# Minibinder design review: a bacterial NIPSNAP domain-containing protein

The binder covered a mostly helical surface of a bacterial NIPSNAP domain-containing protein, where nonpolar and small residues lay among charged, largely acidic ones. Every structure and binding outcome described here was predicted by computation, not measured.

Target sequence: MNLRNILMDIHALEEDLIFFENKYGVRSETFYAVYSMGEEPEDDNWVLDFGEWGSVYKTWLVRQAEYRNEVQRIQQQTLTLNGLIQVIQSPVTQPIPA

Starting binder sequence: DDEEDAIEEYLEELEDELEELKRVLKDNDDDDDDEEIVAMLEYQIKEAQKIFRRHLKKKSSSSSSSSSLRLLADAIRRARKFLRLVIRILRRR

A model of the two together, with the target as the first chain:
Amino acid sequence: MNLRNILMDIHALEEDLIFFENKYGVRSETFYAVYSMGEEPEDDNWVLDFGEWGSVYKTWLVRQAEYRNEVQRIQQQTLTLNGLIQVIQSPVTQPIPA
Amino acid sequence: DDEEDAIEEYLEELEDELEELKRVLKDNDDDDDDEEIVAMLEYQIKEAQKIFRRHLKKKSSSSSSSSSLRLLADAIRRARKFLRLVIRILRRR
């Protein structure tokens, strides 16, 4: 798994999260906590926005967890920031053969 | 009329891409989180279709229908961008 690809995905998802946060004035974590309790909005525009906001945030959570897991895997090889950056920036960072 | 045709085309494309996403999901190990994300996307698309159909029924009586269509088109465009991102994420698996 390539950390750089995961990071790019996280950033793409965050663009959408920032859009909704600015539009509604609520942080995504707070929105998702309330939304996941099942409240149905009455406004058609809110139905679409909240549905997308929720699915984007869920996807962001999954990618965040994958990022953390990949960092932990690399940290088994190095404990320094310099070492971590060198592994991330290596064009030959390959899956370890089974 | 032109915007309605564009929205209908966007919805058809979104449905096709959703079916592609479902095929990609079946090729991966089923993760509960991935299944939930796809289910949320399917719900979004079904809701967008319902809203569009309601617009078509109310067309002759609503004075603000063109601004409603633009908001719907924007939402569909964002959903399509997001859906394509999810497909890319799953395919890298």

Helix 2 of the 93-residue minibinder ran along the target from Asp44 to Val62, while helix 3 also reached target Asp9, Leu13 and Asp16. A script made each variant from the incumbent, the best design up to that point, and each was judged against that incumbent.

## 1. E47K

Binder Glu47, in helix 2, rested against target Val47. Its replacement with lysine was computed to be neutral and was not kept. Lys47 preserved that contact and formed a salt bridge with target Glu40, perhaps too exposed to water to add much.

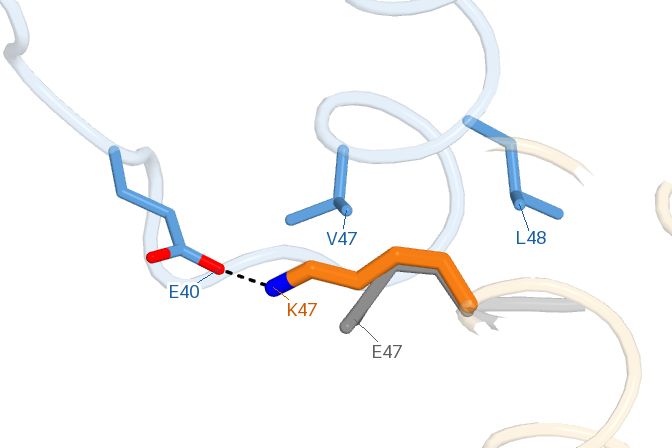
E47K beside target Glu40, Val47 and Leu48, with the old side chain gray, the new one orange and target residues blue. These views use one predicted model apiece and draw its polar contacts as dashes; a bond that most other predictions lack is treated as absent in the text.

## 2. Y43K

Binder Tyr43, also in helix 2, only grazed target Glu40. Lysine made no appreciable computed difference, so tyrosine stayed. Lys43 found no lasting partner, suggesting a peripheral position.

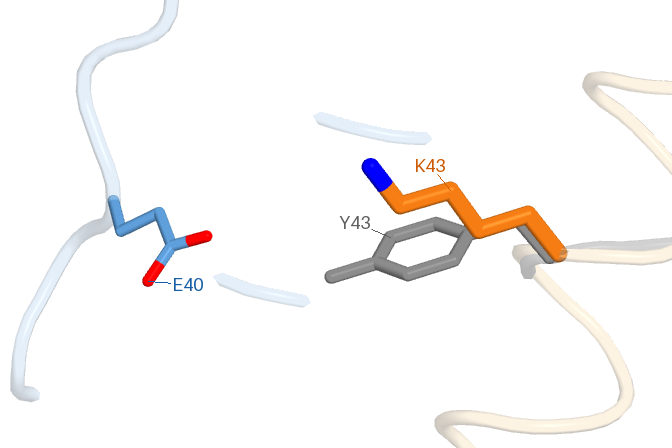
Y43K near target Glu40.

## 3. I37V

In helix 2, binder Ile37 lay against target Lys58 and Thr59. Shortening it to valine was computed to be unfavorable. Val37 reached Lys58 but not Thr59, so isoleucine's extra carbon probably supplied useful packing.

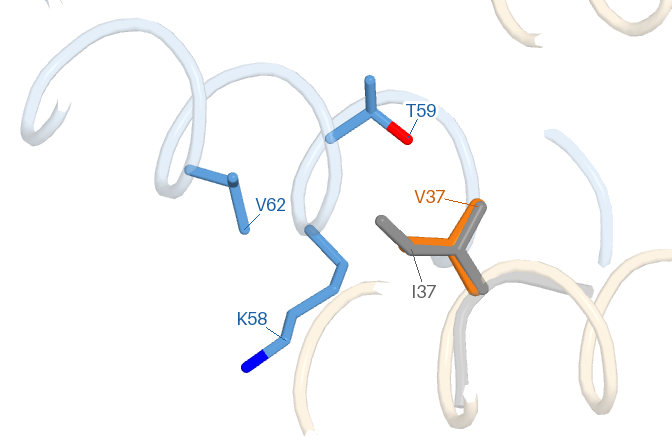
I37V with target Lys58, Thr59 and Val62.

## 4. A48S, L85F, V86M

Binder Ala48 in helix 2 brushed target Leu48; in helix 3, Leu85 met target Leu13 and Val86 had no stable partner. Together the replacements were computed to be unfavorable.

Ser48 remained marginal, Phe85 covered target Asp9, Ala12 and Leu13, and Met86 reached target Thr59. Binder Gln44, however, lost its hold on target Gly51 and Ser55. The added bulk may have disturbed the seating of helix 2.

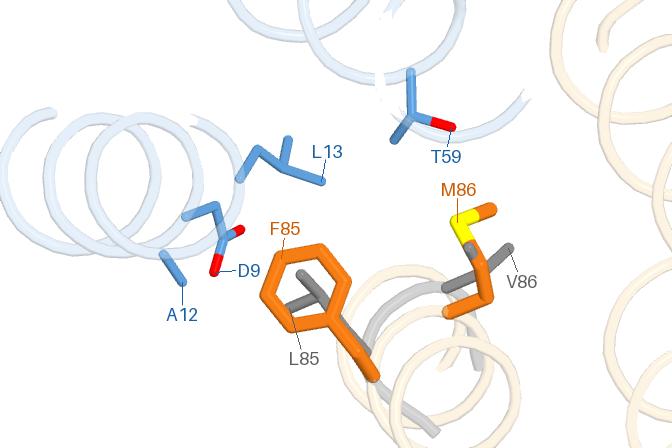
L85F and V86M with target Asp9, Ala12, Leu13 and Thr59.

## 5. Q44R, R78Y, A79R

Binder Gln44 in helix 2 touched target Gly51 and Glu52 and hydrogen-bonded to Ser55. In helix 3, Arg78 met target Phe19 and paired with Asp49, close to the like-charged Lys23, while Ala79 skimmed target Glu52.

This variant was computed to be strongly unfavorable, and the binder could not be placed reliably. Crowding by the new arginines or loss of the salt bridge might have been responsible.

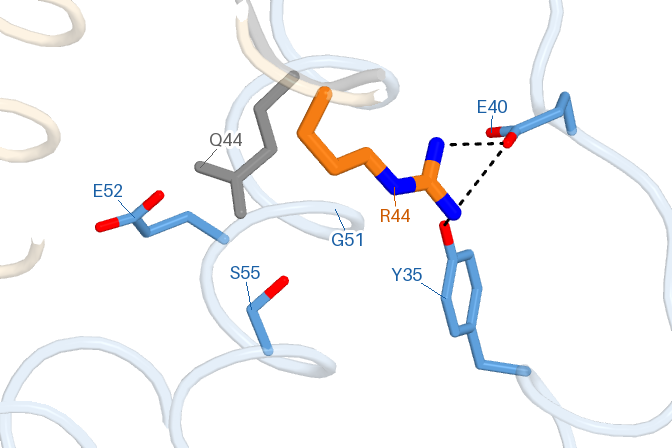
Q44R with target Tyr35, Glu40, Gly51, Glu52 and Ser55.

## 6. Q44N

Binder Gln44, facing target Gly51, Glu52 and Ser55, was shortened to asparagine. The replacement was computed to be favorable, and the variant became the incumbent.

Asn44 kept the hydrogen bond to target Ser55 and added one to the backbone of Gly51, while binder Phe82 gained contact with target Glu52. Glycine leaves its backbone accessible, and the shorter amide probably matched that close approach better.

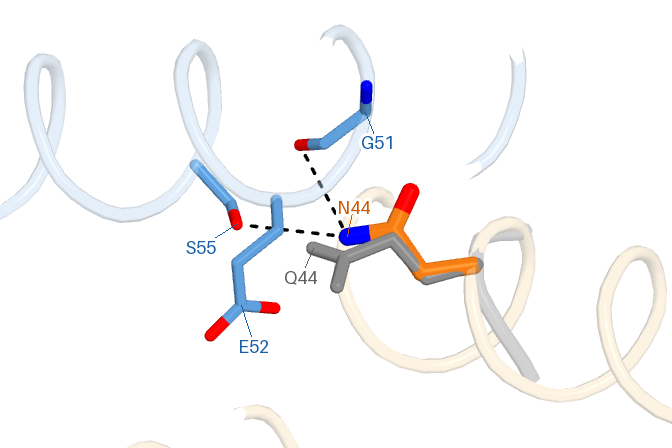
Q44N with target Gly51, Glu52 and Ser55.

## 7. A79V

Binder Ala79 lay just within reach of target Glu52. Valine was computed to be neutral and was not adopted. It engaged Glu52 no more closely, and binder Arg78 lost a contact with target Phe20.

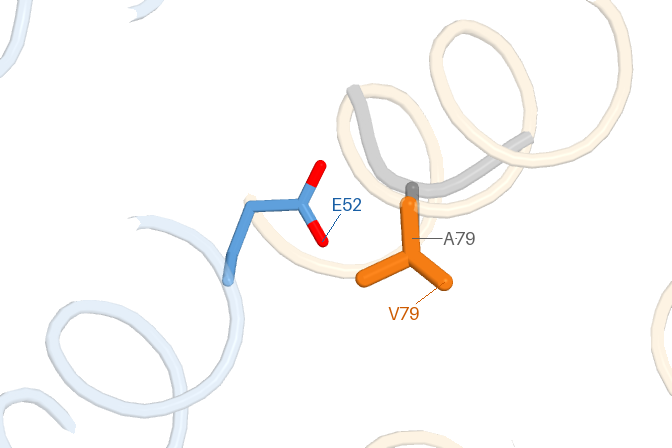
A79V near target Glu52.

## 8. E47K, K59S, R93K

Binder Glu47 touched target Val47, Lys59 in helix 2 had no regular partner, and the terminal Arg93 paired with target Glu66 near the like-charged Arg63. The computed outcome was unchanged, as was the incumbent. Lys47 bridged to target Glu40, Ser59 stayed free, and Lys93 held target Glu66 without approaching Arg63. Tidier peripheral charges apparently mattered little.

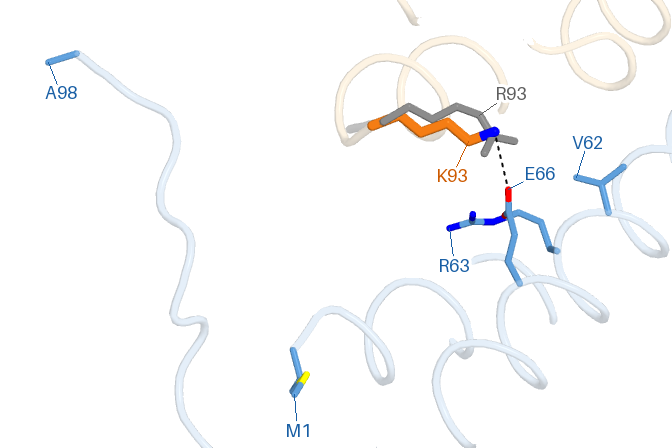
R93K with target Met1, Val62, Arg63, Glu66 and Ala98.

## 9. E47K

Binder Glu47, still against target Val47, was replaced alone, now with Asn44 present. Lysine was again computed to be neutral and was set aside, although it kept that contact and paired with target Glu40.

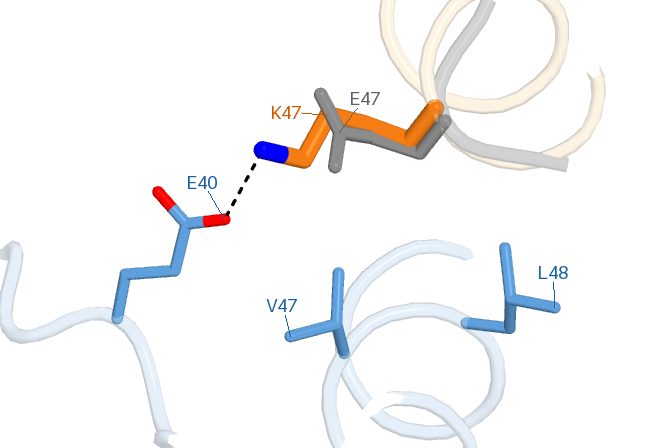
E47K with target Glu40, Val47 and Leu48.

## 10. I37V, M40K, F82L

Binder Ile37 met target Lys58 and Thr59, and Met40, a turn along, covered target Gly54, Ser55 and Lys58. From helix 3, Phe82 spanned target Leu13, Glu52, Ser55, Val56 and Thr59. The combination was computed to be unfavorable.

Val37 lost target Thr59, Lys40 lost target Gly54, and Leu82 lost target Leu13 and Glu52. Thinner packing and a positive charge beside target Lys58 were plausible causes, though I37V had already carried a penalty alone.

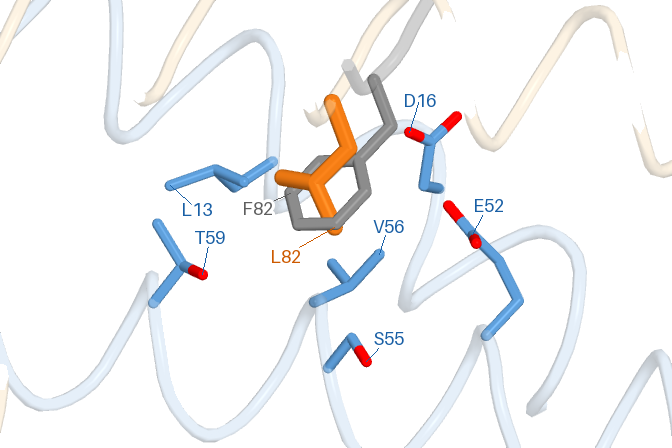
F82L with target Leu13, Asp16, Glu52, Ser55, Val56 and Thr59.

## 11. N44L, E47N, I89L

Binder Asn44 hydrogen-bonded to target Gly51 and Ser55, Glu47 touched target Val47, and Ile89 in helix 3 met target Asp9 and Arg63. These replacements were computed to be unfavorable.

Leu44 lay against target Leu48, Gly51 and Glu52, but its side chain could not hydrogen-bond. Asn47 kept target Val47, while Leu89 lost target Asp9. The missing amide at position 44 was a likely cause, though not tested alone.

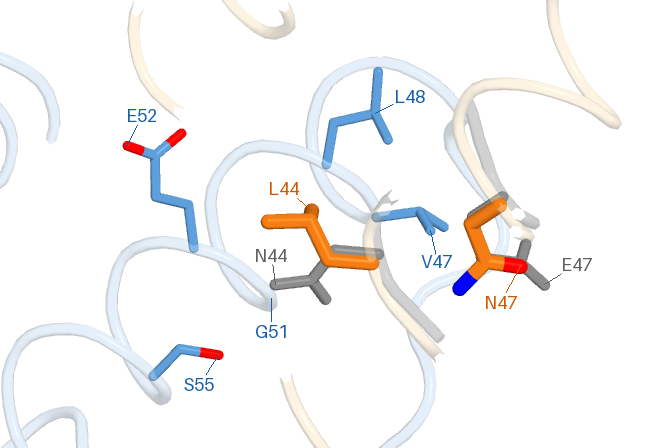
N44L and E47N with target Val47, Leu48, Gly51, Glu52 and Ser55.

## 12. L72M, A79K, R93L

Binder Leu72 and Ala79 in helix 3 grazed target Leu48 and Glu52 respectively, and Arg93 paired with target Glu66. Computed to be neutral, the variant left the incumbent in place.

Met72 stayed marginal. Lys79 bridged to target Glu52 and hydrogen-bonded to the Leu48 backbone, whereas Leu93 gave up the terminal salt bridge. Gains and losses may have cancelled.

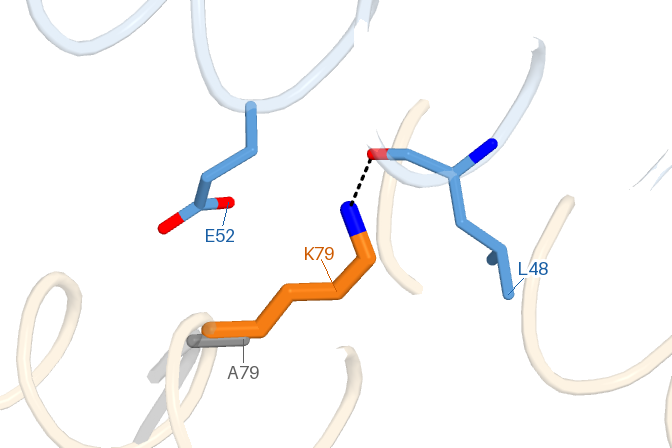
A79K with target Leu48 and Glu52.

## 13. E47I

Binder Glu47, beside target Val47, was exchanged for a nonpolar residue. The computed effect was negligible, and glutamate remained. Ile47 touched both target Val47 and Leu48, suggesting that extra packing from this position offered little.

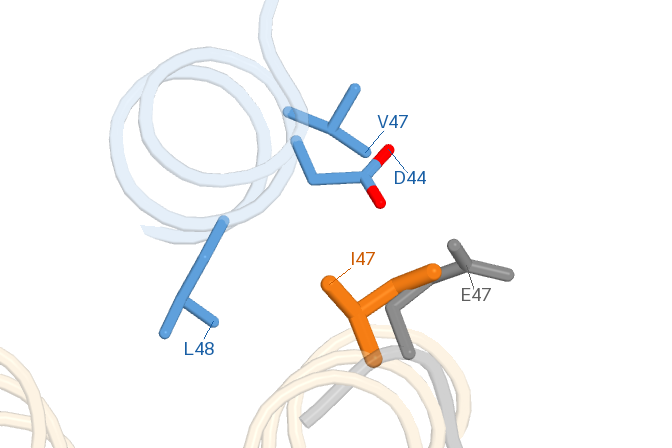
E47I with target Asp44, Val47 and Leu48.

## 14. L71H, F82L, I89A

Along helix 3, binder Leu71 brushed target Asn45, Phe82 covered the patch around target Leu13 and Val56, and Ile89 met target Asp9 and Arg63. The set was computed to be neutral and was not carried forward.

His71 leaned on target Asn45 and Leu48 and hydrogen-bonded to Asp49 and the Asn45 backbone. That may have offset the packing surrendered by the smaller Leu82 and Ala89.

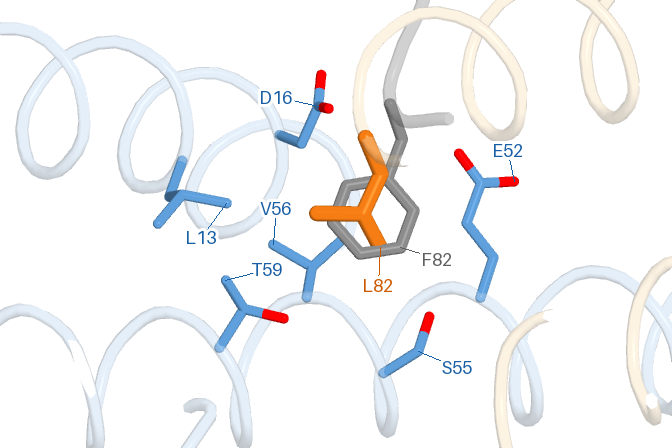
F82L among target Leu13, Asp16, Glu52, Ser55, Val56 and Thr59.

## 15. M40R, E47L, K81Y

Binder Met40 covered target Gly54, Ser55 and Lys58, Glu47 touched target Val47, and Lys81 in helix 3 paired with target Glu15 and Asp16. The result was computed to be unfavorable by a wide margin.

Arg40 lost target Gly54 and put positive charge against Lys58, Leu47 kept target Val47, and Tyr81 had no lasting contact. Since position 47 had been tolerant, the penalty probably arose at 40, 81 or both.

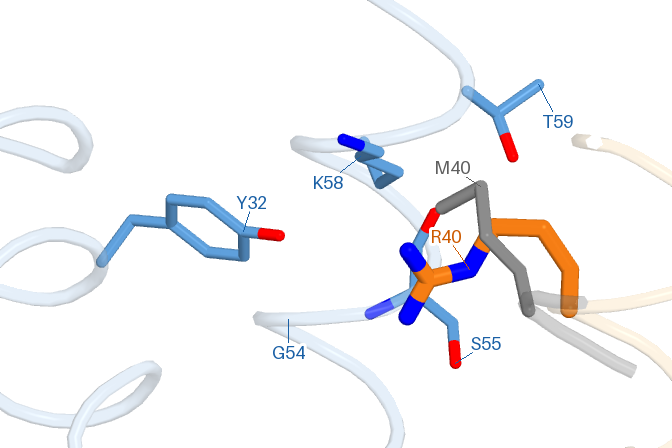
M40R with target Tyr32, Gly54, Ser55, Lys58 and Thr59, the old binder superimposed on the new pose.

## 16. A48M, L71Y, F82M

Binder Ala48 and Leu71 only skimmed target Leu48 and Asn45 respectively, while Phe82 spanned target Leu13, Glu52, Ser55, Val56 and Thr59. This variant was computed to be favorable and took over as the incumbent.

Met48 settled against target Leu48. Tyr71 lay over target Asn45, Leu48 and Asp49, hydrogen-bonding to Lys23 and Asp49, and Met82 retained target Leu13, Val56 and Thr59. Fuller burial of target Leu48 and the new hydrogen bonds plausibly helped, but no replacement could be credited individually.

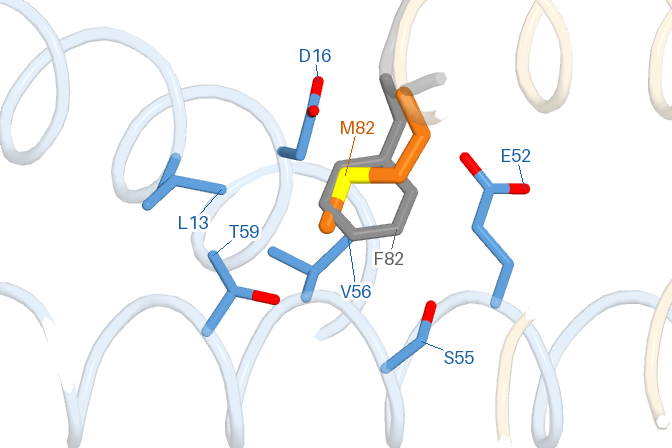
F82M with target Leu13, Asp16, Glu52, Ser55, Val56 and Thr59.

## 17. E47K, R92N, R93K

Binder Glu47 sat against target Val47 near the like-charged Glu40, Arg92 in helix 3 hydrogen-bonded to target Asn5, and Arg93 paired with target Glu66. The replacements were computed to be neutral and were dropped. Lys47 bridged to target Glu40, Lys93 kept target Glu66, and Asn92 disengaged, again suggesting a forgiving rim.

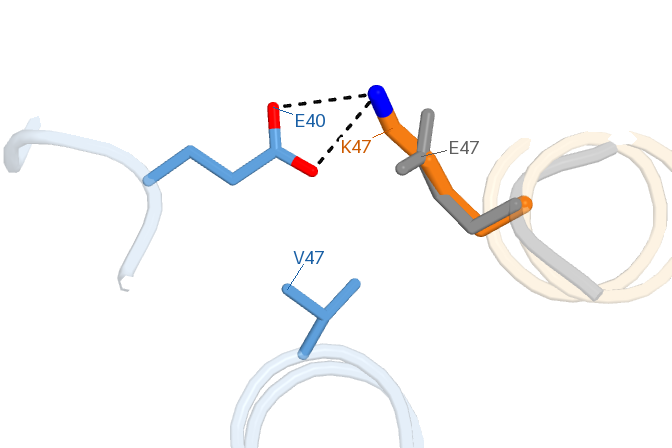
E47K with target Glu40 and Val47.

## 18. M40I, I51M, R92K

In helix 2, binder Met40 covered target Gly54, Ser55 and Lys58, and Ile51 met target Asp44 and Leu48. Binder Arg92 held target Asn5. Replacing all three was computed to be unfavorable.

Ile40 traded target Lys58 for Gly51, Met51 lost target Asp44, and Lys92 scarcely reached target Asn5. The hydrogen bonds from binder Asn44 to target Gly51 and from binder Tyr71 to target Lys23 also vanished. Altered side-chain shapes may have shifted the binder.

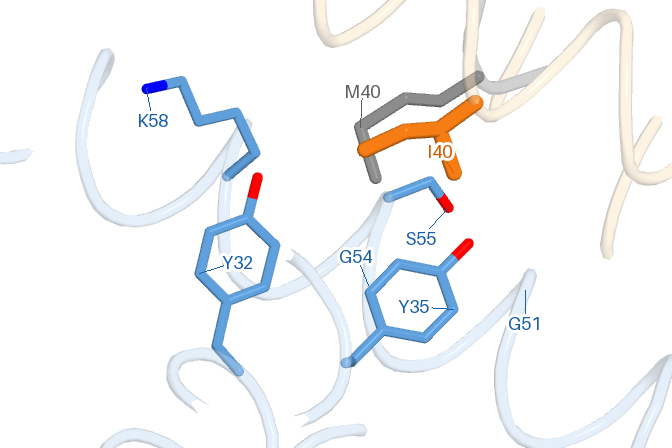
M40I with target Tyr32, Tyr35, Gly51, Gly54, Ser55 and Lys58.

## 19. E47Q

Binder Glu47 touched target Val47 with its charge close to Glu40. Glutamine was computed to be neutral, so the incumbent stood. Gln47 kept the packing without the charge, implying that any repulsion had been minor.

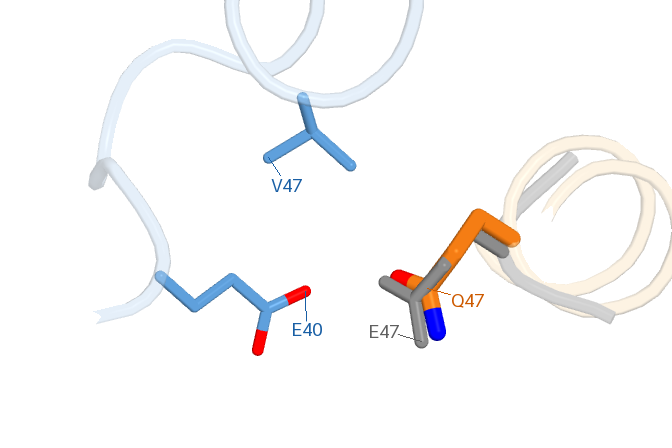
E47Q with target Glu40 and Val47.

## The final design

The best design was variant 16, carrying Q44N, A48M, L71Y and F82M. It was computed to be favorable relative to the start, with a confidently predicted interface.

Final binder sequence: DDEEDAIEEYLEELEDELEELKRVLKDNDDDDDDEEIVAMLEYNIKEMQKIFRRHLKKKSSSSSSSSSLRYLADAIRRARKMLRLVIRILRRR

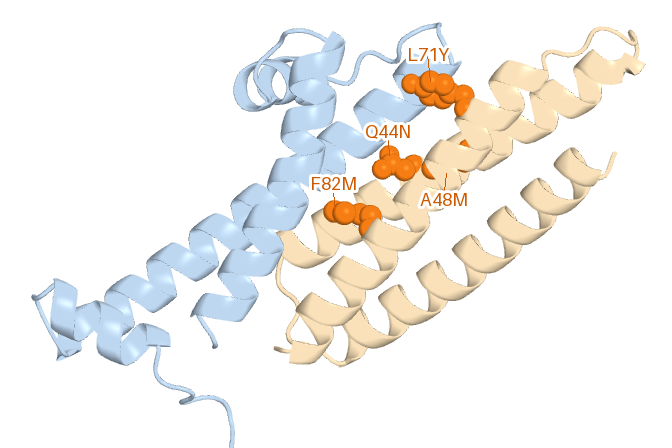
The final complex, with the target pale blue, the binder pale orange and side chains that differ from the start as orange spheres.

## What the target wanted from a binder

On binder helix 2, the predictions favored a short amide at position 44, able to hydrogen-bond to the backbone of target Gly51, and isoleucine at 37, long enough to reach target Thr59. Single replacements supported both preferences. Evidence from combinations pointed to methionine at 40, over target Gly54, and isoleucine at 51.

They also favored surrounding target Leu48 with large side chains, here binder Met48 and Tyr71, the latter also hydrogen-bonding to target Lys23 and Asp49. On helix 3, nonpolar Met82 and Leu85 covered target Leu13, while binder Arg78, Lys81 and Arg88 paired with target Glu52, Asp16 and Asp9 respectively, although Arg88 was never varied.

Beyond shortening binder Ile37, the predictions disfavored combinations that put positive charge at 40, arginine or leucine at 44, extra bulk at 85 and 86, or tyrosine in place of the basic residues at 78 or 81. Charge adjustments at binder positions 43, 47 and 93 brought no predicted gain; the favored designs relied instead on close packing and well-placed hydrogen bonds.